# Nanobody substitutions against a YCII-related protein

The target is a YCII-related domain-containing protein from Alphaproteobacteria.

Target sequence: MGVIPEGHTLFVVDIEYVVPFEQIEPVLEPHMAFVKQGYADGHFLCSGPKNPRTGGIVIAIGETLAAIEALMAEDPFVSAGVVKVQITEFAASNRHPVLV

Starting nanobody, numbered sequentially along the chain: QVQLVESGGALVQPGGSLRLSCAASGFEEGISAQRWYRQAPGKEREWVAAIVFKYGTKTYEDSVKGRFTISRDDARNTVYLQMNSLKPEDTAVYYCAALTRPSDRPKGVVSFETHWGQGTQVTVSS

The predicted pose of the binder on its target:
């Protein structure tokens, strides 16, 4: 049984800031708490800020696009309206052995 | 029909206080966050404060921290902005905004749409 459970696929969660960083900064702490919980619940594989820092990327694990959409709607960044999120599902057909 | 109605704007002396109200009606799918913005003459509308209900998070623009407090009365569907220690630079039209999930949701896109009130004038002057 690997990191990606049977019936689950991967999702690129592309988070883009839609406001200046000064409006992002006050929401960072609750956002990071959401991210920490997402890892604890097995929803996230890896994540981090983009370079240049126009937002962030999360690689999520889930069964359906709708499930990941519902999860990300709970992100304080999204609820505060300071980001726009695009989610792309992909099959992990080729993966590093540690992800098996 | 969704509506946001601001009230409480007034003329007040420096150092004074005001409480603004934003009453929401017609939001059947619910509001995820409410915000206050302000717009001074000749300036762009700027964010002031927000409340995000899922996590209970209240956030503030730096220049109002410690002076302004956002709160919500869920029973009345009303959000308040308590403004203390008012300064002349706080003079602006104050707008309430509510964020909701759009009814038309493109696949793979998570965003919110913003609904605006008509604004209430706050003037801080000697």
């Amino acid at each position: 049984m690997g990191v990606i459970p049977e019936g689950h696929t991967l999702f690129v969660v592309d988070i883009e800031y839609v406001v200046p960083f000064e409006q992002i900064e006050p929401v960072l702490e609750p956002h990071m708490a959401f991210v920490k919980q997402g890892y604890a619940d097995g929803h996230f594989l890896c994540s981090g800020p983009k370079n240049p820092r126009t937002g962030g990327i999360v690689i999520a694990i889930g069964e359906t696009l709708a499930a990941i959409e519902a999860l990300m709607a709970e992100d304080p960044f999204v609820s505060a309206g300071v980001v726009k999120v695009q989610i792309t599902e992909f099959a992990a057909s080729n993966r590093h052995p540690v992800l098996v | 029909q969704v509506q946001l109605v601001e009230s409480g704007g007034a003329l007040v002396q420096p150092g004074g206080s005001l409480r603004l109200s934003c009453a929401a009606s017609g939001f059947e799918e619910g509001i995820s966050a409410q915000r206050w913005y302000r717009q001074a003459p000749g300036k762009e509308r700027e964010w002031v404060a927000a409340i995000v209900f899922k996590y209970g998070t209240k956030t503030y623009e730096d220049s109002v921290k410690g002076r302004f407090t956002i709160s919500r009365d869920d029973a009345r569907n009303t959000v308040y902005l308590q403004m203390n220690s008012l300064k002349p630079e706080d003079t602006a039209v104050y707008y309430c905004a509510a964020l909701t999930r759009p009814s038309d949701r493109p696949k793979g896109v998570v965003s919110f749409e913003t609904h605006w009130g008509q604004g209430t004038q706050v003037t801080v002057s000697s």

All structures and outcomes here are computed rather than measured, and real binding may differ.

## Y55F, K107R and G108D

Would Y55F, K107R and G108D raise or lower binding relative to the starting design?

Prediction: Lower it sharply, most likely. Originally, the binder's Tyr55 hydrogen-bonds to the backbone of target Glu74, Lys107 rests against target Leu65, and Gly108 makes backbone hydrogen bonds to target Glu69 and Ile87. The candidate has no reliable pose. Losing the tyrosine hydroxyl or placing an acid near Glu69 could be responsible.

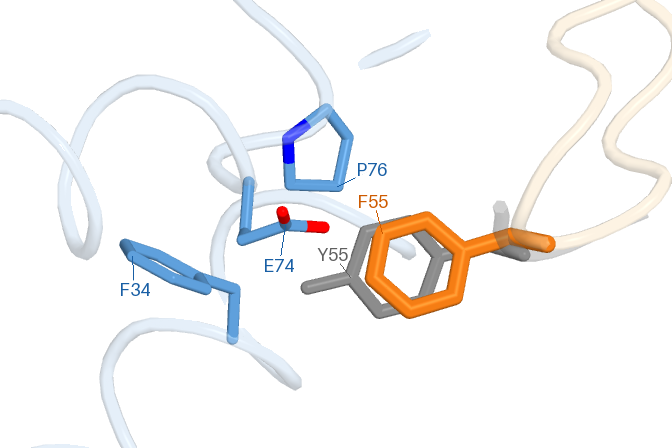
Y55F overlaid on the earlier pose near Phe34, Glu74 and Pro76, with the old side chain gray, the new one orange and target residues blue. Throughout, dashed lines are the polar contacts of just the one model drawn; the description keeps to bonds found in a majority of the models.

## A33I, K54I and G108E

Should the candidate with A33I, K54I and G108E bind worse than the running best?

Prediction: Yes, far worse. Isoleucine cannot keep binder Lys54's salt bridge to target Glu74, and it adds bulk where binder Ala33 grazes target Ser79 and Ala80. The new glutamate may repel target Glu69. With no dependable pose, these explanations remain inferences.

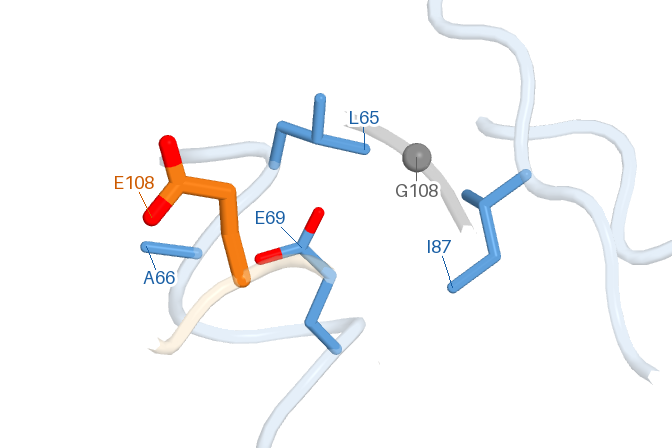
G108E overlaid on the earlier pose near target Leu65, Glu69 and Ile87.

## T57I

Would T57I disrupt binding to the target?

Prediction: No, it greatly enhances binding. Both threonine and isoleucine at this CDR2 position lie against Pro30 in a target helix. Replacing a hydroxyl with a larger hydrocarbon group probably suits the nonpolar proline ring better. T57I is carried forward.

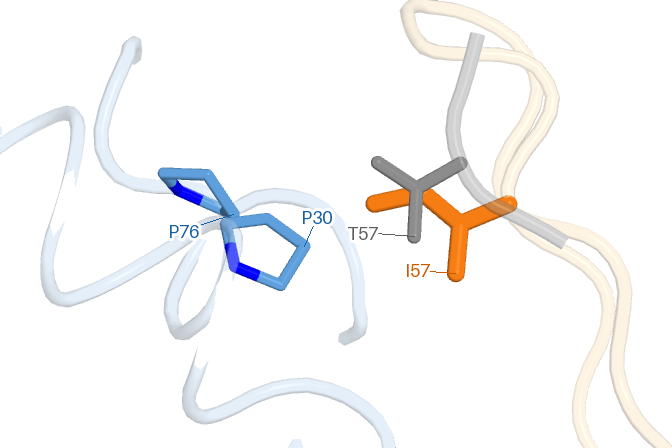
T57I beside target Pro30 and Pro76.

## S32F, R35N and I57L

Would S32F, R35N and I57L be a step backward?

Prediction: No, more like standing still. In CDR1, Phe32 packs against target Ser79, which serine only brushes, while Asn35 gives up arginine's hydrogen bonds to the backbone of target Ala80 and Gly81. Binder Leu57 meets target Val27 instead of Pro30. Gains and losses may cancel, and the running best stays.

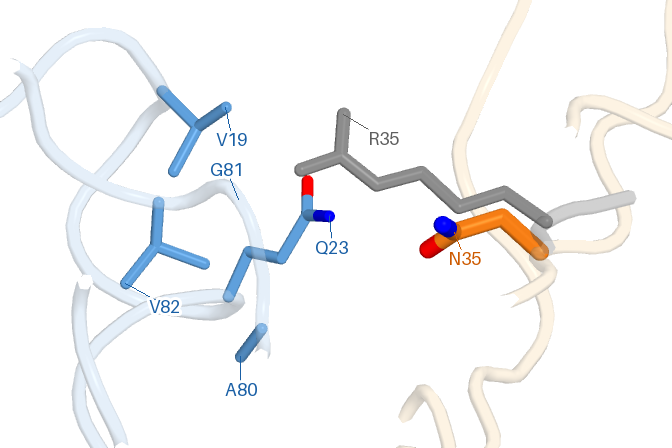
R35N near target Gln23, Ala80 and Gly81.

## V52L, I57D and V109T

Put plainly, do V52L, I57D and V109T help or harm binding?

Prediction: They harm it badly, leaving no trustworthy pose. Aspartate puts a charge where binder Ile57 meets target Pro30, probably a poor match. Leucine may crowd binder Val52's place against target Ser79 and Ala80. Binder Val109 has only glancing contacts to lose.

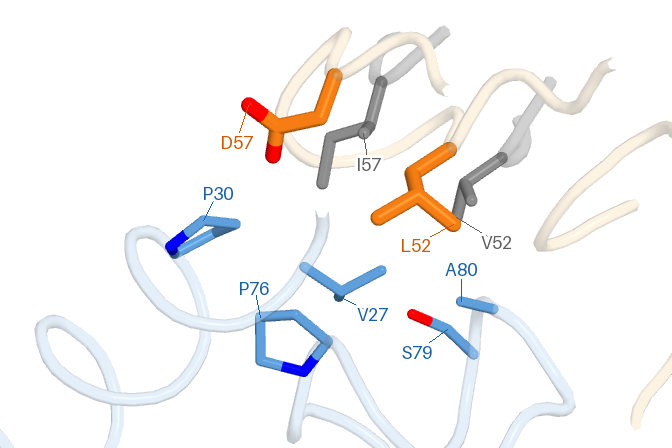
V52L and I57D near target Pro30, Ser79 and Ala80.

## R35H, K107R and F112S

Relative to the running best, would R35H, K107R and F112S raise or lower binding?

Prediction: Raise it, most likely. Binder His35 keeps the hydrogen bond to target Ala80's backbone but loses the one to Gly81. In CDR3, Arg107 sits more fully against target Leu65, and Ser112 trades phenylalanine's packing for a hydrogen bond to target Val78's backbone. Binder Ser32 also gains one to target Ser79's backbone. Polar partners may suit this exposed stretch of main chain, though no single substitution can take the credit. All three are kept.

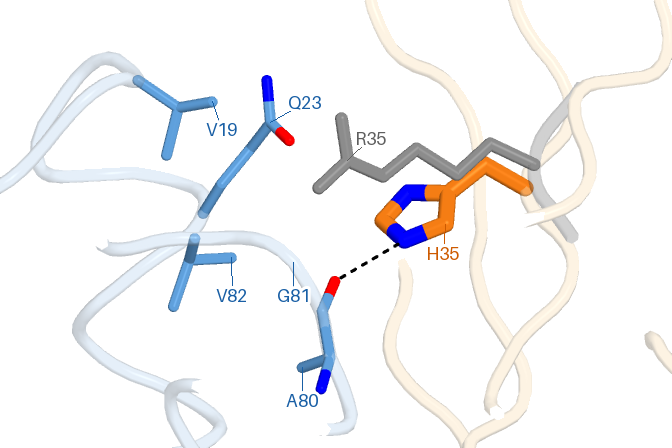
R35H near target Gln23, Ala80 and Gly81.

## R107V, V109W and V110H

Should R107V, V109W and V110H leave binding weaker than in the running best?

Prediction: Yes, much weaker. Binder Trp109 spreads across target Asp14, Glu16 and Lys84 through Gln86, but binder Val107 loses target Leu65. Binder His110 keeps the backbone bond to target Val85 without valine's packing, and binder Gly108 loses its hydrogen bonds. The new contacts, including a salt bridge from binder Arg105 to target Glu69, apparently cannot replace the original CDR3 fit.

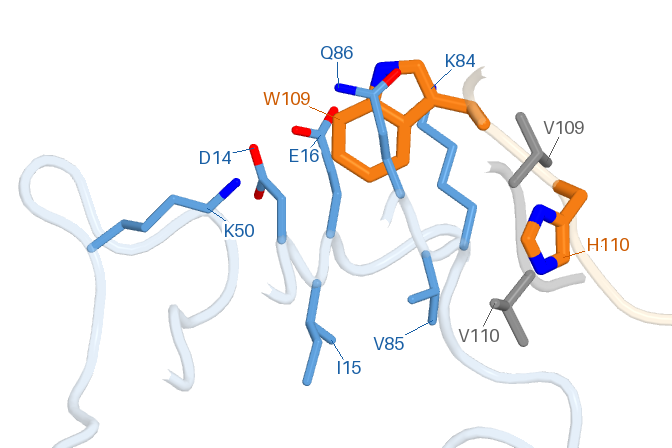
V109W and V110H near target Asp14, Glu16, Lys84 and Val85, with the old binder overlaid on the new pose.

## S32Y, Y55T and V109L

Would S32Y, Y55T and V109L disrupt binding?

Prediction: Yes, severely, and no convincing complex emerges. The binder's Ser32 normally hydrogen-bonds to target Ser79, while its Tyr55 reaches target Glu74, Pro76 and Ser79. Threonine is probably too short to stand in for that tyrosine, but the other substitutions may contribute too.

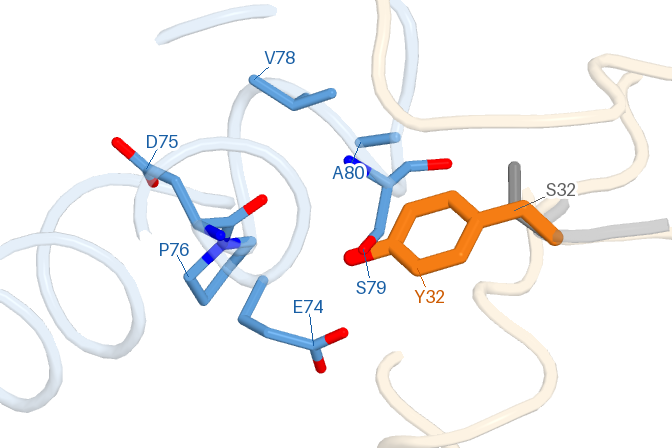
S32Y overlaid on the earlier pose near target Glu74, Pro76 and Ser79.

## V110K

Would V110K be a step backward for this binder?

Prediction: Yes, binding worsens greatly. Binder Val110 nestles among target Glu69, Met72, Ala73 and Val78 while its backbone pairs with target Val85. Lysine alone leaves the binder without a credible placement. Despite the nearby glutamate, this largely nonpolar niche seems unsuited to a long, charged side chain.

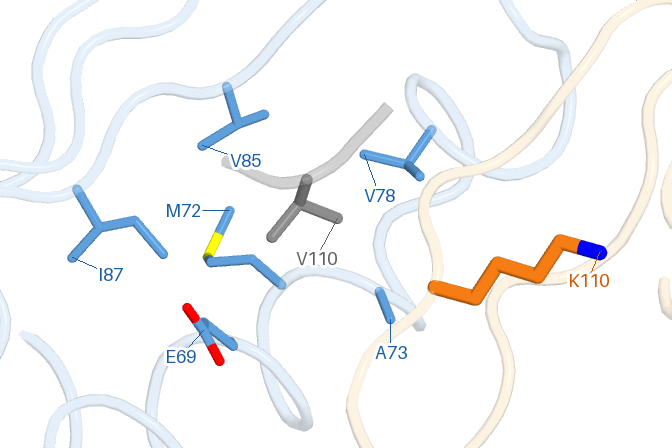
V110K overlaid on the earlier pose among target Glu69, Met72, Ala73, Val78 and Val85.

## S111D

In plain terms, does S111D help or harm binding?

Prediction: It harms it. Ser111 in CDR3 only skims target Val83 and Lys84. Aspartate packs against Lys84, though without a salt bridge, and the binder's Arg101 and Val110 gain packing too. These contacts do not explain the decline.

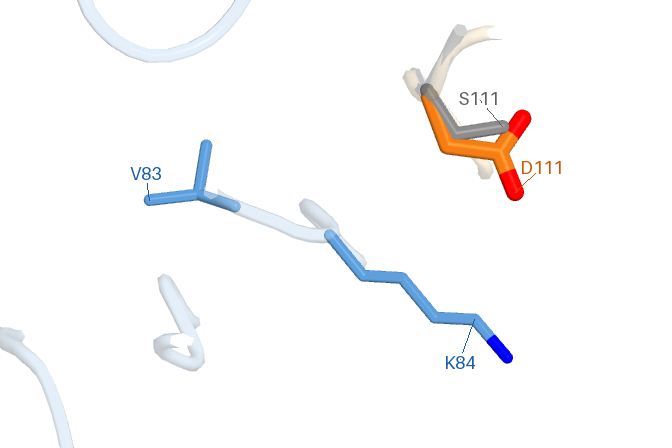
S111D beside target Val83 and Lys84.

## S32Y

Would S32Y on its own be expected to raise or lower binding?

Prediction: Lower it steeply, most likely, with no reliable pose remaining. Tyrosine probably cannot reproduce binder Ser32's hydrogen bond to the backbone of target Ser79. Bulk alone is an incomplete explanation, since phenylalanine is tolerated here in an earlier candidate with other differences.

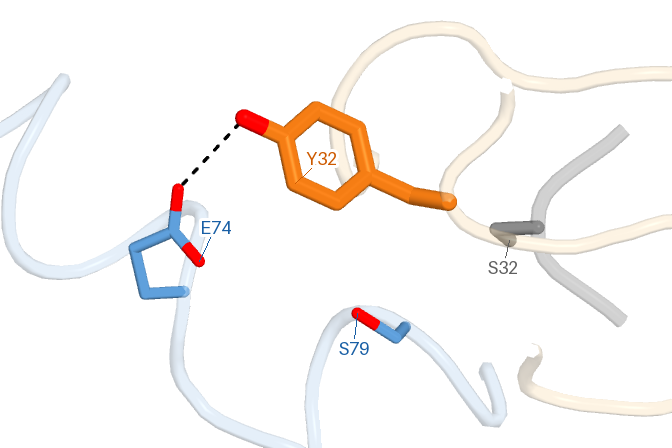
S32Y beside target Glu74 and Ser79.

## A33S, R107G and V110G

Should the candidate with A33S, R107G and V110G bind worse than the running best?

Prediction: Yes, far worse, and its placement is uncertain. The glycines remove CDR3 side chains that contact target Leu65 and the niche around Ala73, and probably loosen the loop. Serine also adds polarity where binder Ala33 meets target Ala80.

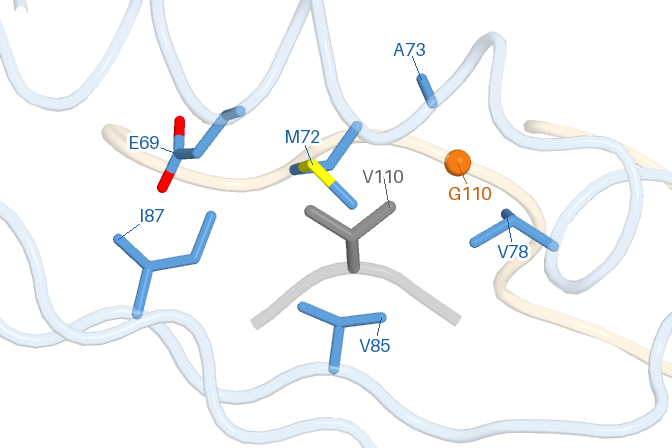
V110G overlaid on the earlier pose among target Met72, Ala73, Val78 and Val85.

## S32N, A33S and K54Q

Would S32N, A33S and K54Q disrupt binding?

Prediction: Yes, binding is badly disrupted. Neutral glutamine cannot replace binder Lys54's salt bridge to target Glu74, and the CDR1 substitutions may disturb the close fit against target Ser79 and Ala80. No dependable structure is available to distinguish these possibilities.

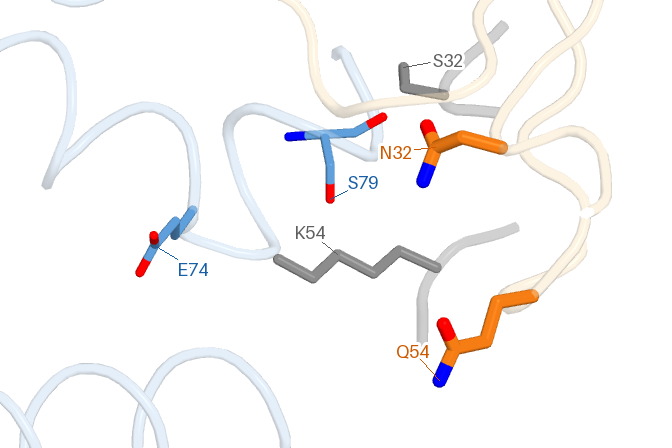
S32N and K54Q near target Glu74 and Ser79.

## K54R, S111W and S112Q

Would K54R, S111W and S112Q set this binder back?

Prediction: No, they are a step forward. Binder Arg54 retains the salt bridge to target Glu74 and adds packing against it. Binder Trp111 lies against target Lys84, whose long hydrocarbon stem can suit an aromatic ring. Binder Gln112 exchanges serine's hydrogen bond to target Val78 for packing, and framework Trp47 gains contact with target Glu22. The broader contact may explain their joint gain, and all three are carried forward.

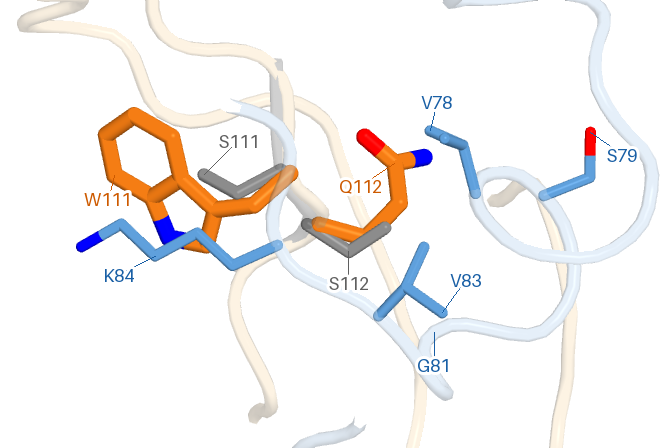
S112Q and S111W near target Val78, Val83 and Lys84.

## L99F, R107K and V110E

Simply put, do L99F, R107K and V110E help or harm binding?

Prediction: They harm it greatly, and the pose becomes unreliable. Replacing binder Val110 with glutamate puts a charge into the nonpolar niche, beside the like charge of target Glu69. That is a plausible cause, although phenylalanine may also crowd the spot where binder Leu99 touches target Gly81.

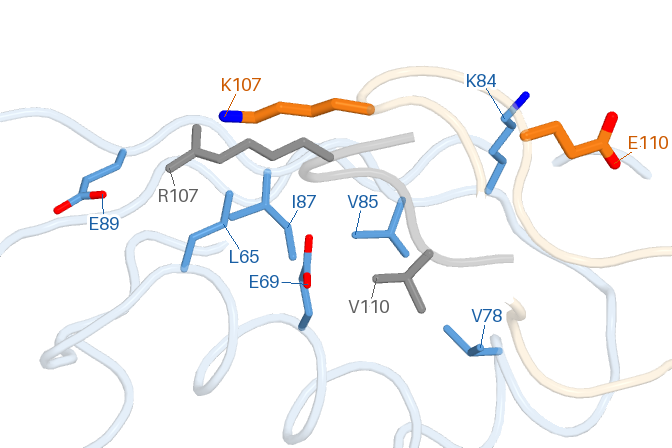
V110E and R107K overlaid on the earlier pose near target Leu65, Glu69 and Val85.

## V52Q

Relative to the running best, would V52Q raise or lower binding?

Prediction: Lower it a great deal, most likely. Gln52 in CDR2 keeps valine's packing against target Ser79 and Ala80 and adds a hydrogen bond to Ser79. However, framework Tyr37 loses its hydrogen bond to target Gln23. The longer side chain may shift the binder, though the contacts only partly explain so large a drop.

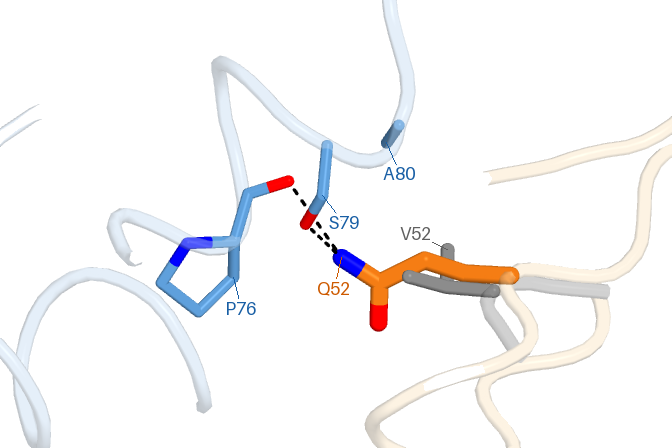
V52Q beside target Pro76, Ser79 and Ala80.

## A33V, R54N and Q112T

Should the candidate with A33V, R54N and Q112T bind less well than the running best?

Prediction: Yes, much less well, with no convincing placement. Asparagine lacks the charge and reach that binder Arg54 brings to target Glu74. Branched side chains may also fit poorly where the binder's Ala33 and Gln112 meet target Ala80 and Val78, respectively.

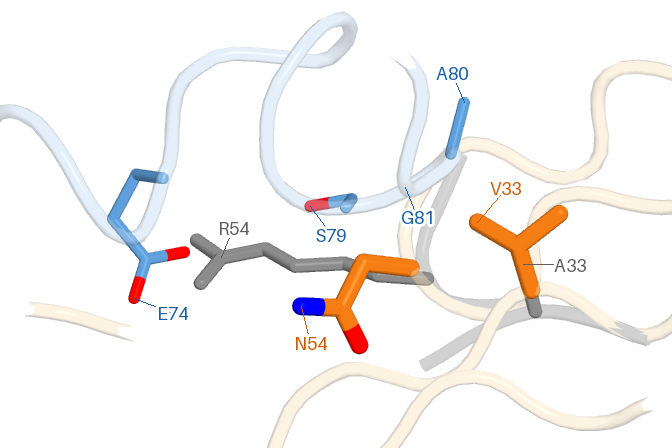
A33V and R54N overlaid on the earlier pose near target Glu74, Ser79 and Ala80.

## V52Y, R107A and V110G

Would V52Y, R107A and V110G disrupt binding?

Prediction: Yes, heavily, and the complex cannot be modelled with confidence. Tyrosine may be too large for binder Val52's place against target Ser79 and Ala80. Trimming the binder's Arg107 and Val110 probably also sacrifices packing against target Leu65, Glu69, Ala73 and Val78.

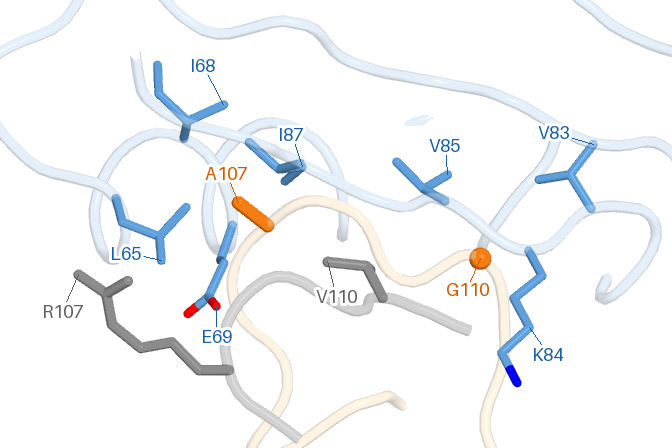
V110G and R107A overlaid on the earlier pose near target Leu65, Glu69 and Val85.

## R35H, K54R, T57I, K107R, S111W and F112Q together

The best design overall carries these substitutions. It has a confidently modelled interface and is predicted to bind far better than the start.

Final sequence: QVQLVESGGALVQPGGSLRLSCAASGFEEGISAQHWYRQAPGKEREWVAAIVFRYGIKTYEDSVKGRFTISRDDARNTVYLQMNSLKPEDTAVYYCAALTRPSDRPRGVVWQETHWGQGTQVTVSS

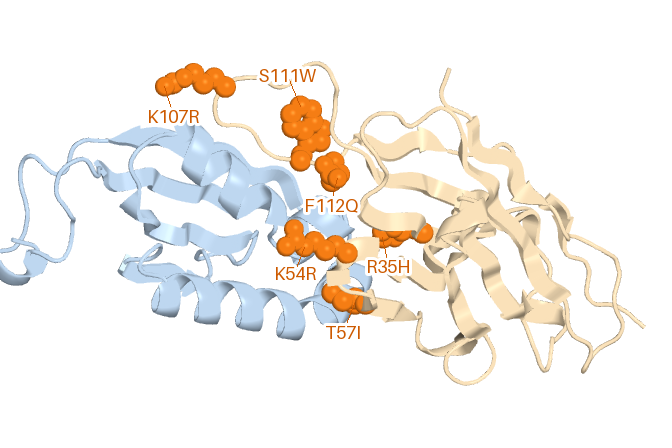
The whole final complex, with the target pale blue, the binder pale orange and side chains that differ from the start as orange spheres.

## What does this target want from a binder?

The predictions favor a CDR3 whose Gly108 and Val110 pair with the target strand at Ile87 and Val85, with the compact valine filling the niche beside target Ala73 and Val78. In CDR2, they favor hydrophobic Ile57 against target Pro30, small Val52 against target Ser79 and Ala80, and apparently Tyr55 and a positive charge at position 54 facing target Glu74. In CDR1, small Ser32 and Ala33 sit against target Ser79 and Ala80. The binder's His35, Arg107, Trp111 and Gln112 are favored too, though supported only in combinations.

The predictions disfavor lysine at binder position 110, glutamine at 52, tyrosine at 32 and, less strongly, aspartate at 111. Combined substitutions also suggest avoiding acids at 57 and 108, neutral residues at 54 and other replacements for Val110. Added contacts are not expected to help when they cost the binder its existing fit.